Mutational analysis of a nanobody designed against a lipocalin-like protein

The target was a lipocalin-like domain-containing protein from Roseiarcaceae bacterium H3SJ34-1: MGQDSSLRARFYGTWKLIGVDRMDPASGDKLGAGAVQTGFICYTDESRVMVLICRQEPDGSEPVFTSYAGSWHIEGDAVIHTVEMATRKPWVGTRQVRHFTFEGNRLILTPPTSHDFNHNKITQRSLTWEKVSQAR

The starting nanobody, numbered sequentially rather than by an antibody scheme, was: QVQLVESGGGLVQAGGSLRLSCAASGSISDLYELGWYRQAPGKQREVVATSRSDGSINYADSVKGRFTISRDNDKNTVDLQMNNLKPEDTADYYCRAADLPDPDFLPYYWGQGTQVTVSS

Co-folded model of the target and the binder:
């Protein structure tokens, strides 16, 4: 309980999305720039998580929002978001797996790899979050 | 996975009308967004019109009042009615579908394009 509590406490607070990296996991090659992404994620000591990400393409289209809230817990090297409410109905009830790494005041969250149909290859995305508020 | 095929492009005189159609190989009713985009020579691809699953429809300012996007779920198509065409509407027109199956996955599906040329 004490070791898990120390690790849990590193998550607490509000984090701002400062970068998204995409790469080919087989070759290690970086893939090109995608949509401009901004966002916030908040973890509480009551095991609540809230996510808002805005994706803006440079083609004049309306932004795409990803928003959900629910509970969170740690499983090994992953943080699990259990979705209870979302802007899209199919997301409710799903488990969103994020492998995590802490680097100073930054949190790197890596979702599962996905198929990039535009490049016909598997891609890995890593989202870099930076803490906006200090734990209190 | 969705495949899209555009049709209806061609040569038309300024002031004329043209209807583009985009046939989808899968159901379009569950997709997050369907839209028409265009790319003129030497320019970036830009949005023309979009229809989202929440019922919202958006148009580029340059085409408002002249273009109408519509979908037909029975025919599994999304169409762009283009009226009062101008030479600056000359471009390759592309249909795009967007899905949001998971929060971190926003796949796009593009058609091959159809050429529209508006002569003076």
């Amino acid at each position: 309980m004490g070791q898990d509590s120390s690790l849990r406490a590193r998550f607490y607070g509000t984090w701002k999305l400062i970068g998204v990296d995409r790469m080919d996991p087989a070759s290690g090659d970086k893939l090109g720039a995608g949509a401009v992404q901004t966002g916030f994620i908040c973890y509480t000591d009551e095991s609540r998580v809230m996510v808002l990400i805005c994706r803006q393409e440079p083609d004049g289209s309306e932004p795409v929002f990803t928003s959900y809230a629910g509970s969170w817990h740690i499983e090994g090297d992953a943080v699990i978001h259990t979705v209870e409410m979302a802007t899209r109905k199919p997301w409710v009830g799903t488990r969103q797996v994020r492998h995590f790494t802490f680097e100073g005041n930054r949190l790197i969250l890596t979702p599962p790899t996905s198929h990039d149909f535009n490049h016909n290859k598997i891609t890995q995305r890593s989202l870099t979050w930076e803490k906006v508020s200090q734990a209190r | 996975q969705v495949q899209l095929v555009e049709s209806g492009g061609g040569l038309v005189q300024a002031g004329g009308s043209l209807r583009l159609s985009c046939a989808a190989s899968g159901s379009i009713s569950d997709l997050y967004e369907l839209g028409w985009y265009r790319q003129a020579p030497g320019k970036q691809r830009e949005v023309v019109a979009t229809s989202r699953s929440d019922g919202s429809i958006n148009y580029a300012d340059s085409v408002k009042g002249r273009f109408t996007i519509s979908r037909d779920n029975d025919k599994n198509t999304v169409d762009l009615q283009m009226n009062n065409l101008k030479p600056e509407d000359t471009a390759d027109y592309y249909c795009r579908a967007a899905d949001l199956p998971d929060p971190d996955f926003l796949p796009y599906y593009w058609g091959q394009g159809t050429q529209v040329t508006v002569s003076s």

All structures were computed, and every statement about binding is a prediction drawn from a modelled interface, not a measurement.

The first step introduced Leu106→Ala and Pro107→Ile into the binder's CDR3, where the leucine lay against target Val64 and the proline grazed target Phe117. Predicted affinity fell sharply, and the starting design remained the reference, the best design so far. The variant could not be placed reliably on the target. A lost hydrophobic contact or a loosened loop might have been responsible.

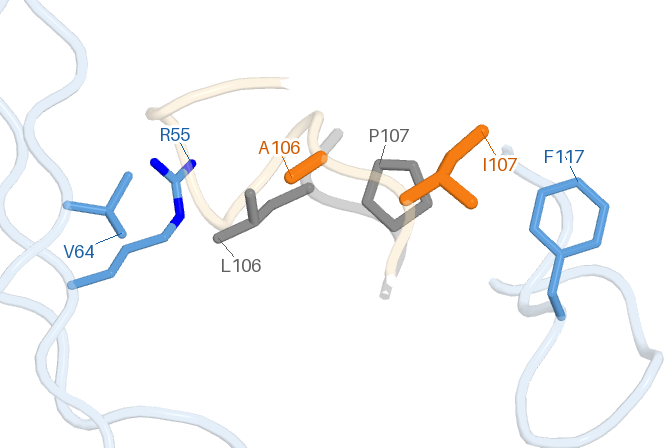
Leu106→Ala and Pro107→Ile, overlaid on the reference pose, with old side chains in gray, new ones in orange and target Arg55, Val64 and Phe117 in blue. In every panel, a dashed line is a polar contact in that particular model; only those that persist from model to model count as bonds in the text.

Step two, Phe105→Thr, replaced a CDR3 ring that rested on target Ser114 and His115. The mutation was expected to help and was carried forward. Threonine only brushed target Arg55, Ser114 and Arg125, but binder Leu100 gained contact with target Val64, and binder Leu106 with Arg55. The smaller residue may have let the loop settle differently, although the backbone of binder Pro103 lost its hydrogen bond to target Thr66.

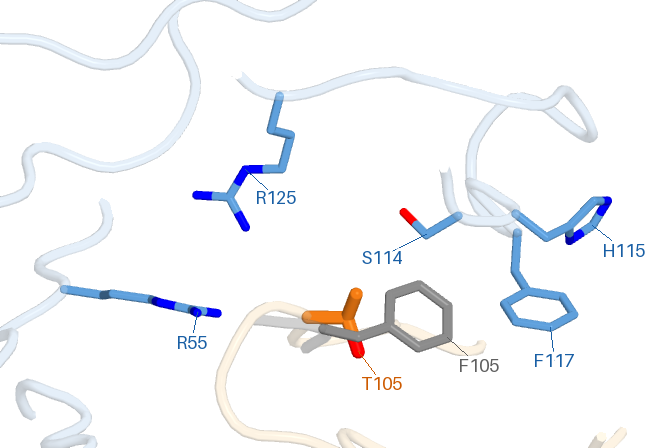
Phe105→Thr among target Arg55, Ser114, His115, Phe117 and Arg125.

In step three, Asn58→Arg altered a CDR2 residue lying against target Glu62. Predicted affinity fell, so asparagine stayed. Arginine kept the contact and added a salt bridge to Glu62, which leaves the result unexplained by contacts alone. Possibly the bridge did not repay the cost of ordering and desolvating a long, charged side chain.

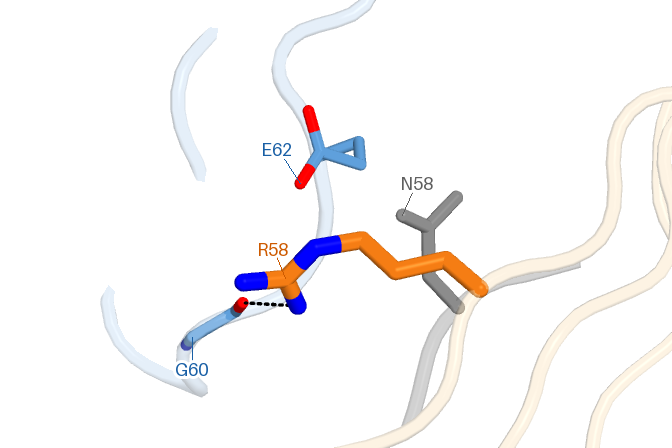
Asn58→Arg beside target Gly60 and Glu62.

Step four combined Ser53→Glu in CDR2 with Leu100→Phe in CDR3. The serine had hydrogen-bonded to target Arg88, and the leucine had sat against target Val64, Arg88 and Trp91. Predicted affinity rose, and both mutations entered the reference. Glu53 formed a salt bridge with Arg88, while Phe100 kept the leucine's contacts, including a backbone hydrogen bond to Trp91, and added one to Arg88. Charge pairing and a broader nonpolar face could each have contributed, but their shares could not be separated.

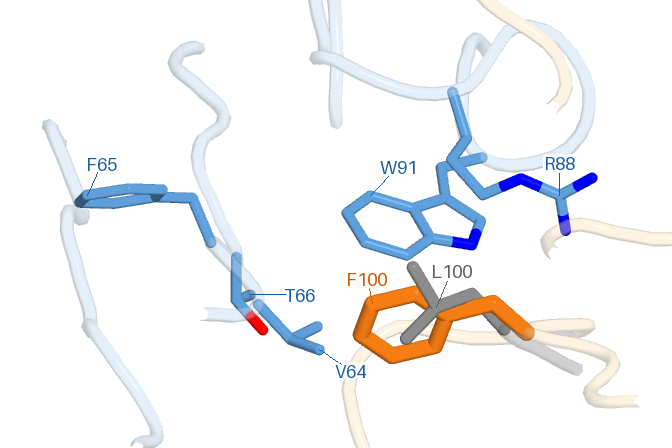
Leu100→Phe with target Val64, Arg88, Trp91 and nearby residues.

Asp54→Gly and Asp102→Asn followed in step five. Asp54, in CDR2, had no persistent contact with the target, and Asp102, in CDR3, only skimmed target Trp91. Together the mutations were expected to help, and the variant became the reference. The contacts were unchanged and offered no explanation. Removing negative charge or freeing the CDR2 backbone may have mattered.

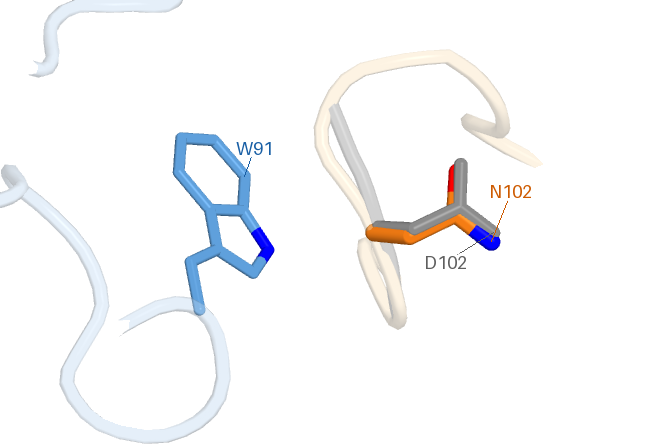
Asp102→Asn next to target Trp91.

Step six made the single mutation Leu106→Pro, at the CDR3 leucine touching target Val64. Predicted affinity dropped, and the reference was kept. Proline made no lasting contact with the target. As with the earlier alanine, the side chain was probably too short to cover Val64, and proline may also have constrained the backbone.

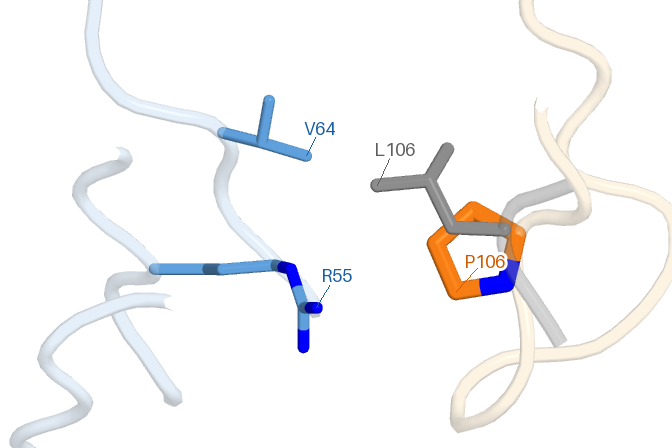
Leu106→Pro near target Arg55 and Val64.

Step seven paired Phe100→Tyr with Pro101→Gly. The phenylalanine lay against target Val64, Arg88 and Trp91, and the proline lightly touched the latter two. This pair was expected to hurt severely and was discarded. No dependable model of the complex emerged. A hydroxyl might be hard to accommodate at that site, or glycine might have made the loop too flexible.

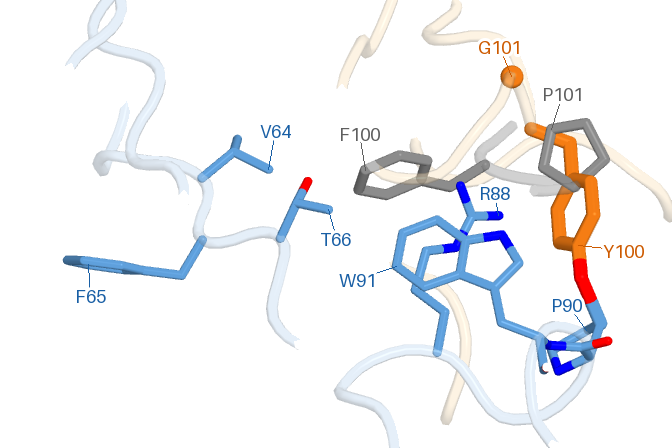
Phe100→Tyr and Pro101→Gly with target residues including Val64, Arg88, Pro90 and Trp91.

In step eight, CDR2 received Arg52→Ala and Glu53→Ser. The arginine had donated hydrogen bonds to the backbone of target Glu62 and Pro63, and the glutamate had paired with target Arg88. Predicted affinity fell, and neither mutation was retained. Ala52 made no stable contact, and Ser53 offered a hydrogen bond in place of the salt bridge. Arg88 also lost its salt bridge with binder Asp99 and its hydrogen bonds to the backbone of binder Asp30 and Phe100, suggesting that these interactions depended on one another.

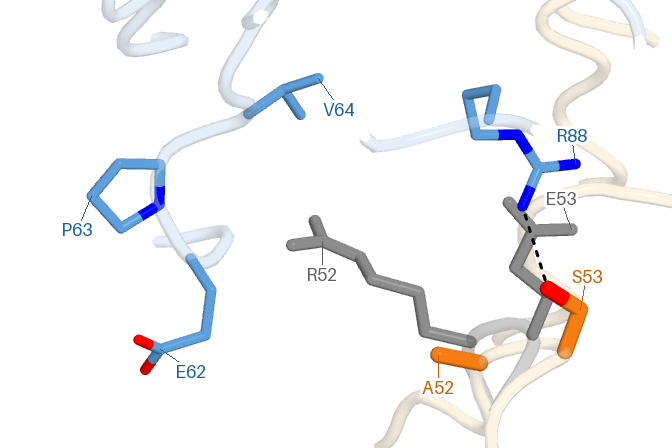
Arg52→Ala and Glu53→Ser facing target Glu62, Pro63, Val64 and Arg88.

Step nine, Glu53→Asp, shortened the acid that both lay along target Arg88 and paired with its charge. The mutation was expected to hurt, so glutamate remained. Aspartate preserved the salt bridge without the packing. New bridges linked binder Asp30 to Arg88 and binder Arg52 to target Glu62, but Val47 in the binder's framework lost its contacts with target Asp59, Gly60 and Ser61. The shorter reach may have shifted the binder away from that loop.

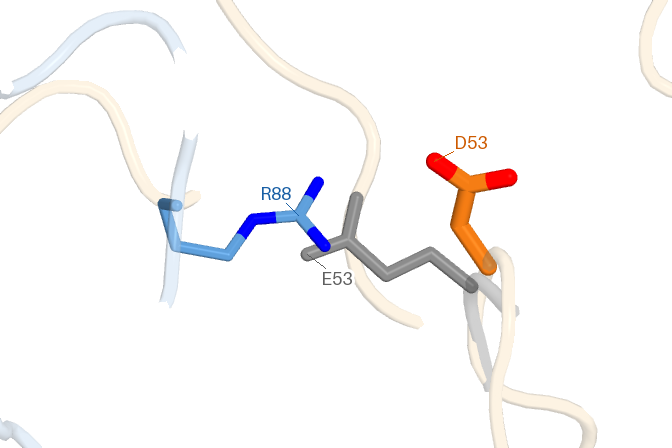
Glu53→Asp opposite target Arg88.

Pro103→Leu, in step ten, changed the CDR3 residue nestled against target Tyr68, Trp91 and Gln96. Predicted affinity declined, leaving the reference as it was. Leucine touched the same residues, while binder Asp104 gained a salt bridge with target Arg125 and binder Tyr108 a backbone hydrogen bond to target Asn118. The contacts therefore did not account for the decline. Proline's value may have lain in holding the loop's shape.

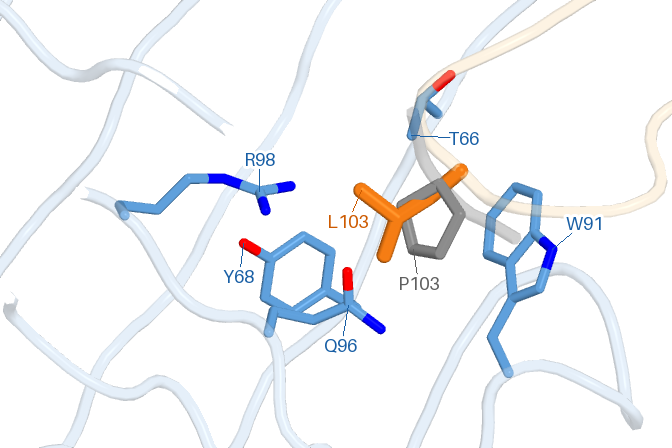
Pro103→Leu among target Thr66, Tyr68, Trp91, Gln96 and Arg98.

Step eleven brought together Tyr32→Thr in CDR1 and Arg52→Lys. The tyrosine had spanned target Val64 and Arg88, while the arginine held the backbone of target Glu62 and Pro63. A large fall in predicted affinity ruled the pair out, and the binder's position became uncertain. Threonine probably lacked the ring's reach, and lysine, despite its charge, may not have reproduced arginine's hydrogen bonds.

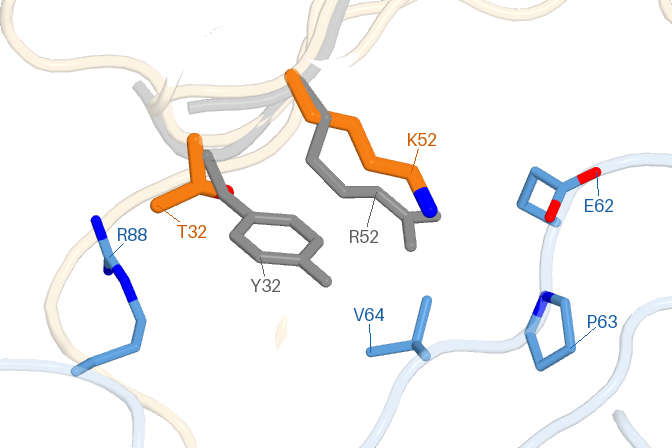
Tyr32→Thr and Arg52→Lys, overlaid on the reference pose, with target Glu62, Pro63, Val64 and Arg88.

In step twelve, Arg52→Thr alone replaced that same hydrogen-bond donor to the target backbone. It was expected to hurt greatly and was not adopted. Threonine had no sustained contact with the target, consistent with a need for arginine's length and guanidinium group. The contacts did not show why the earlier variant with alanine here had suffered less.

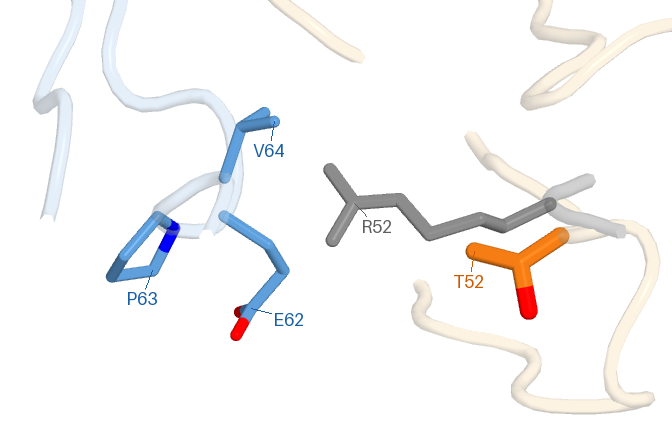
Arg52→Thr near target Glu62, Pro63 and Val64.

Step thirteen introduced Tyr32→Arg and Asn58→Asp, where the tyrosine had touched target Val64 and Arg88 and the asparagine target Glu62. Predicted affinity fell steeply, and the reference stood. Arg32 retained only Val64, and Asp58 put a negative charge close to Glu62. Despite new contacts with target Asp59 and Ser61, binder Val47 and Arg52 lost hydrogen bonds to the target backbone. Repulsion was plausible at both mutated sites, since each new residue shared the charge of a former partner.

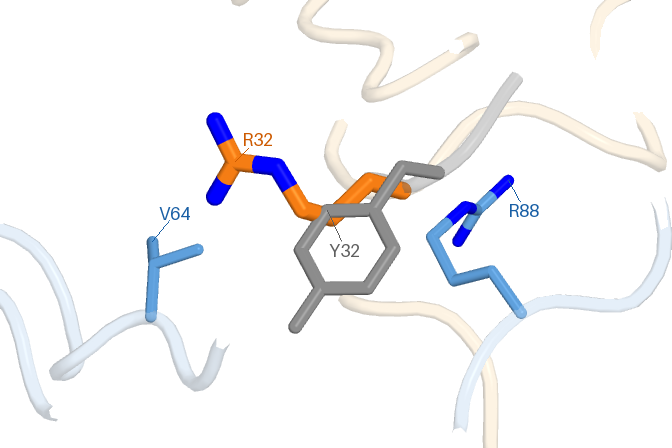
Tyr32→Arg with target Val64 and Arg88.

Next came Tyr32→Trp and Pro103→Ser, in step fourteen. These replaced the ring on target Val64 and Arg88 and the proline against target Tyr68, Trp91 and Gln96. The combination was expected to hurt badly and was set aside. Without a trustworthy binding pose, the cause remained open: tryptophan may have been too bulky, or serine too polar and flexible.

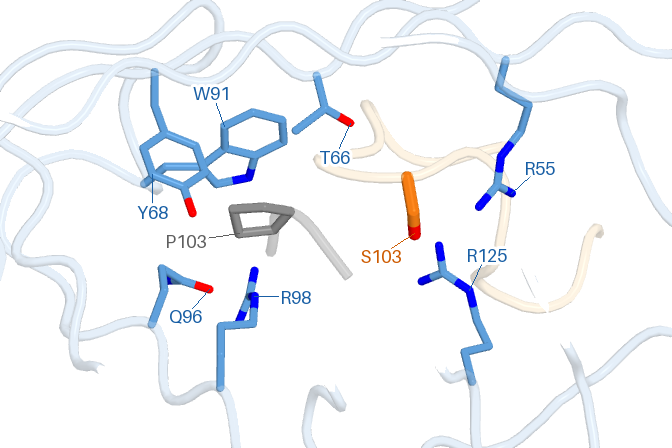
Pro103→Ser, overlaid on the reference pose, with target residues including Tyr68, Trp91 and Gln96.

Step fifteen applied Tyr32→His and Asn58→Ser, again at the tyrosine's contact with target Val64 and Arg88 and the asparagine's with target Glu62. Predicted affinity fell, and both were dropped. Ser58 hydrogen-bonded to Glu62, while His32 kept Val64 but no longer lay against Arg88. Arginine at position 32 had lost the same contact, suggesting that tyrosine's coverage of both residues mattered, although this position was never mutated alone.

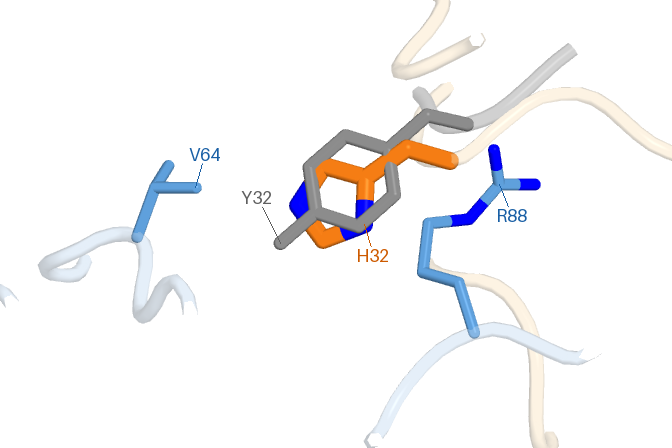
Tyr32→His beside target Val64 and Arg88.

In step sixteen, Asn58→Tyr changed the neighbour of target Glu62, and Pro103→Trp the residue against target Tyr68, Trp91 and Gln96. The fall in predicted affinity was large, and the reference was unchanged. Tyr58 still touched Glu62, whereas Trp103 kept Trp91 but exchanged its other partners for target Ile53, Thr66 and Arg98. Binder Val47 lost its backbone hydrogen bond with target Asp59, and binder Asp99 its salt bridge with target Arg88. The added bulk may have displaced the binder.

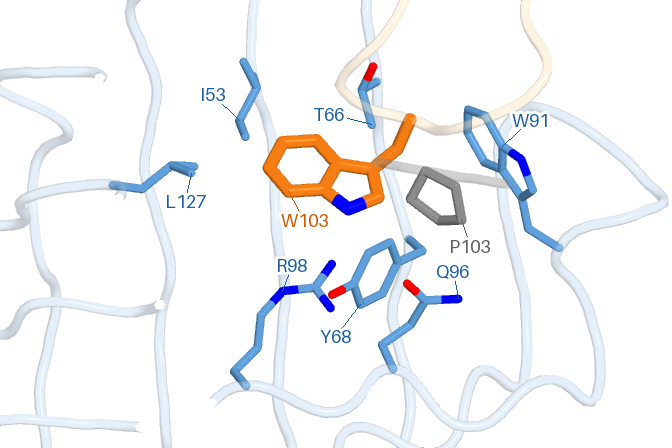
Pro103→Trp with target residues including Ile53, Thr66, Tyr68, Trp91 and Arg98.

Step seventeen combined Glu53→Pro, at a salt-bridge partner of target Arg88, with Arg96→Lys, at a CDR3 residue that grazed target Asp59. The pair was expected to hurt and was not kept. Lys96 made the same faint contact, but Pro53 had no steady partner, and Arg88 lost its bridge with binder Asp99 and its hydrogen bond to the backbone of binder Phe100. Disruption around Arg88 seemed the likelier cause, though the mutations were not tested separately.

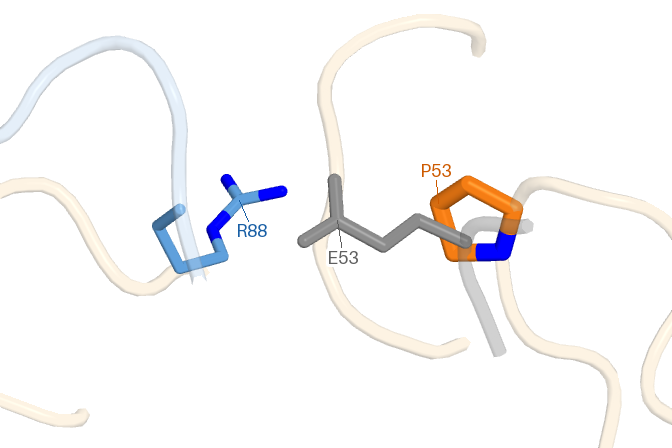
Glu53→Pro near target Arg88.

The best design overall was the reference established in step five, carrying Ser53→Glu, Asp54→Gly, Leu100→Phe, Asp102→Asn and Phe105→Thr. Its predicted affinity was far above that of the starting nanobody, and its interface was modelled with confidence. Its sequence was: QVQLVESGGGLVQAGGSLRLSCAASGSISDLYELGWYRQAPGKQREVVATSREGGSINYADSVKGRFTISRDNDKNTVDLQMNNLKPEDTADYYCRAADFPNPDTLPYYWGQGTQVTVSS

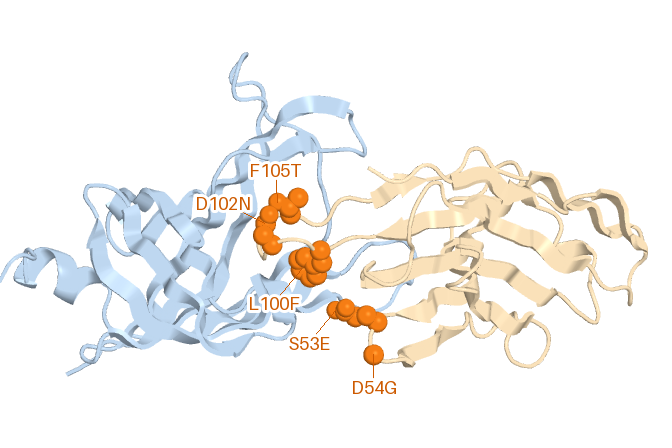
The final complex, with the target in pale blue, the binder in pale orange and side chains that differ from the start as orange spheres.

Taken together, the predictions favored a binder that surrounded target Arg88 and covered the neighbouring Val64 and Trp91. Binder Glu53 and Asp99 supplied negative charge, with glutamate preferred to aspartate at position 53, while Tyr32 and Phe100 supplied aromatic faces and Leu106 a hydrophobic side chain long enough to reach Val64. Compact, rigid Pro103 suited the site at target Tyr68, Trp91 and Gln96. Along the target loop from Asp59 to Pro63, the models favored arginine at binder position 52, neutral asparagine at 58 and an undisturbed contact through Val47. Binder Asp104 also paired with target Arg98, Tyr108 hydrogen-bonded to target Glu57 and Tyr109 rested on target Phe117, although none of these was varied.

The predictions also preferred threonine to phenylalanine at binder position 105, and the joint replacement of the aspartates at 54 and 102. They disfavored shorter residues at 52, 53 and 106, larger ones at 103, and variants with either charge at 58 or a substitute for Tyr32, though several of these lessons rested on paired mutations. An added salt bridge was no assurance of higher predicted affinity, particularly when established packing or backbone hydrogen bonds were lost along with it.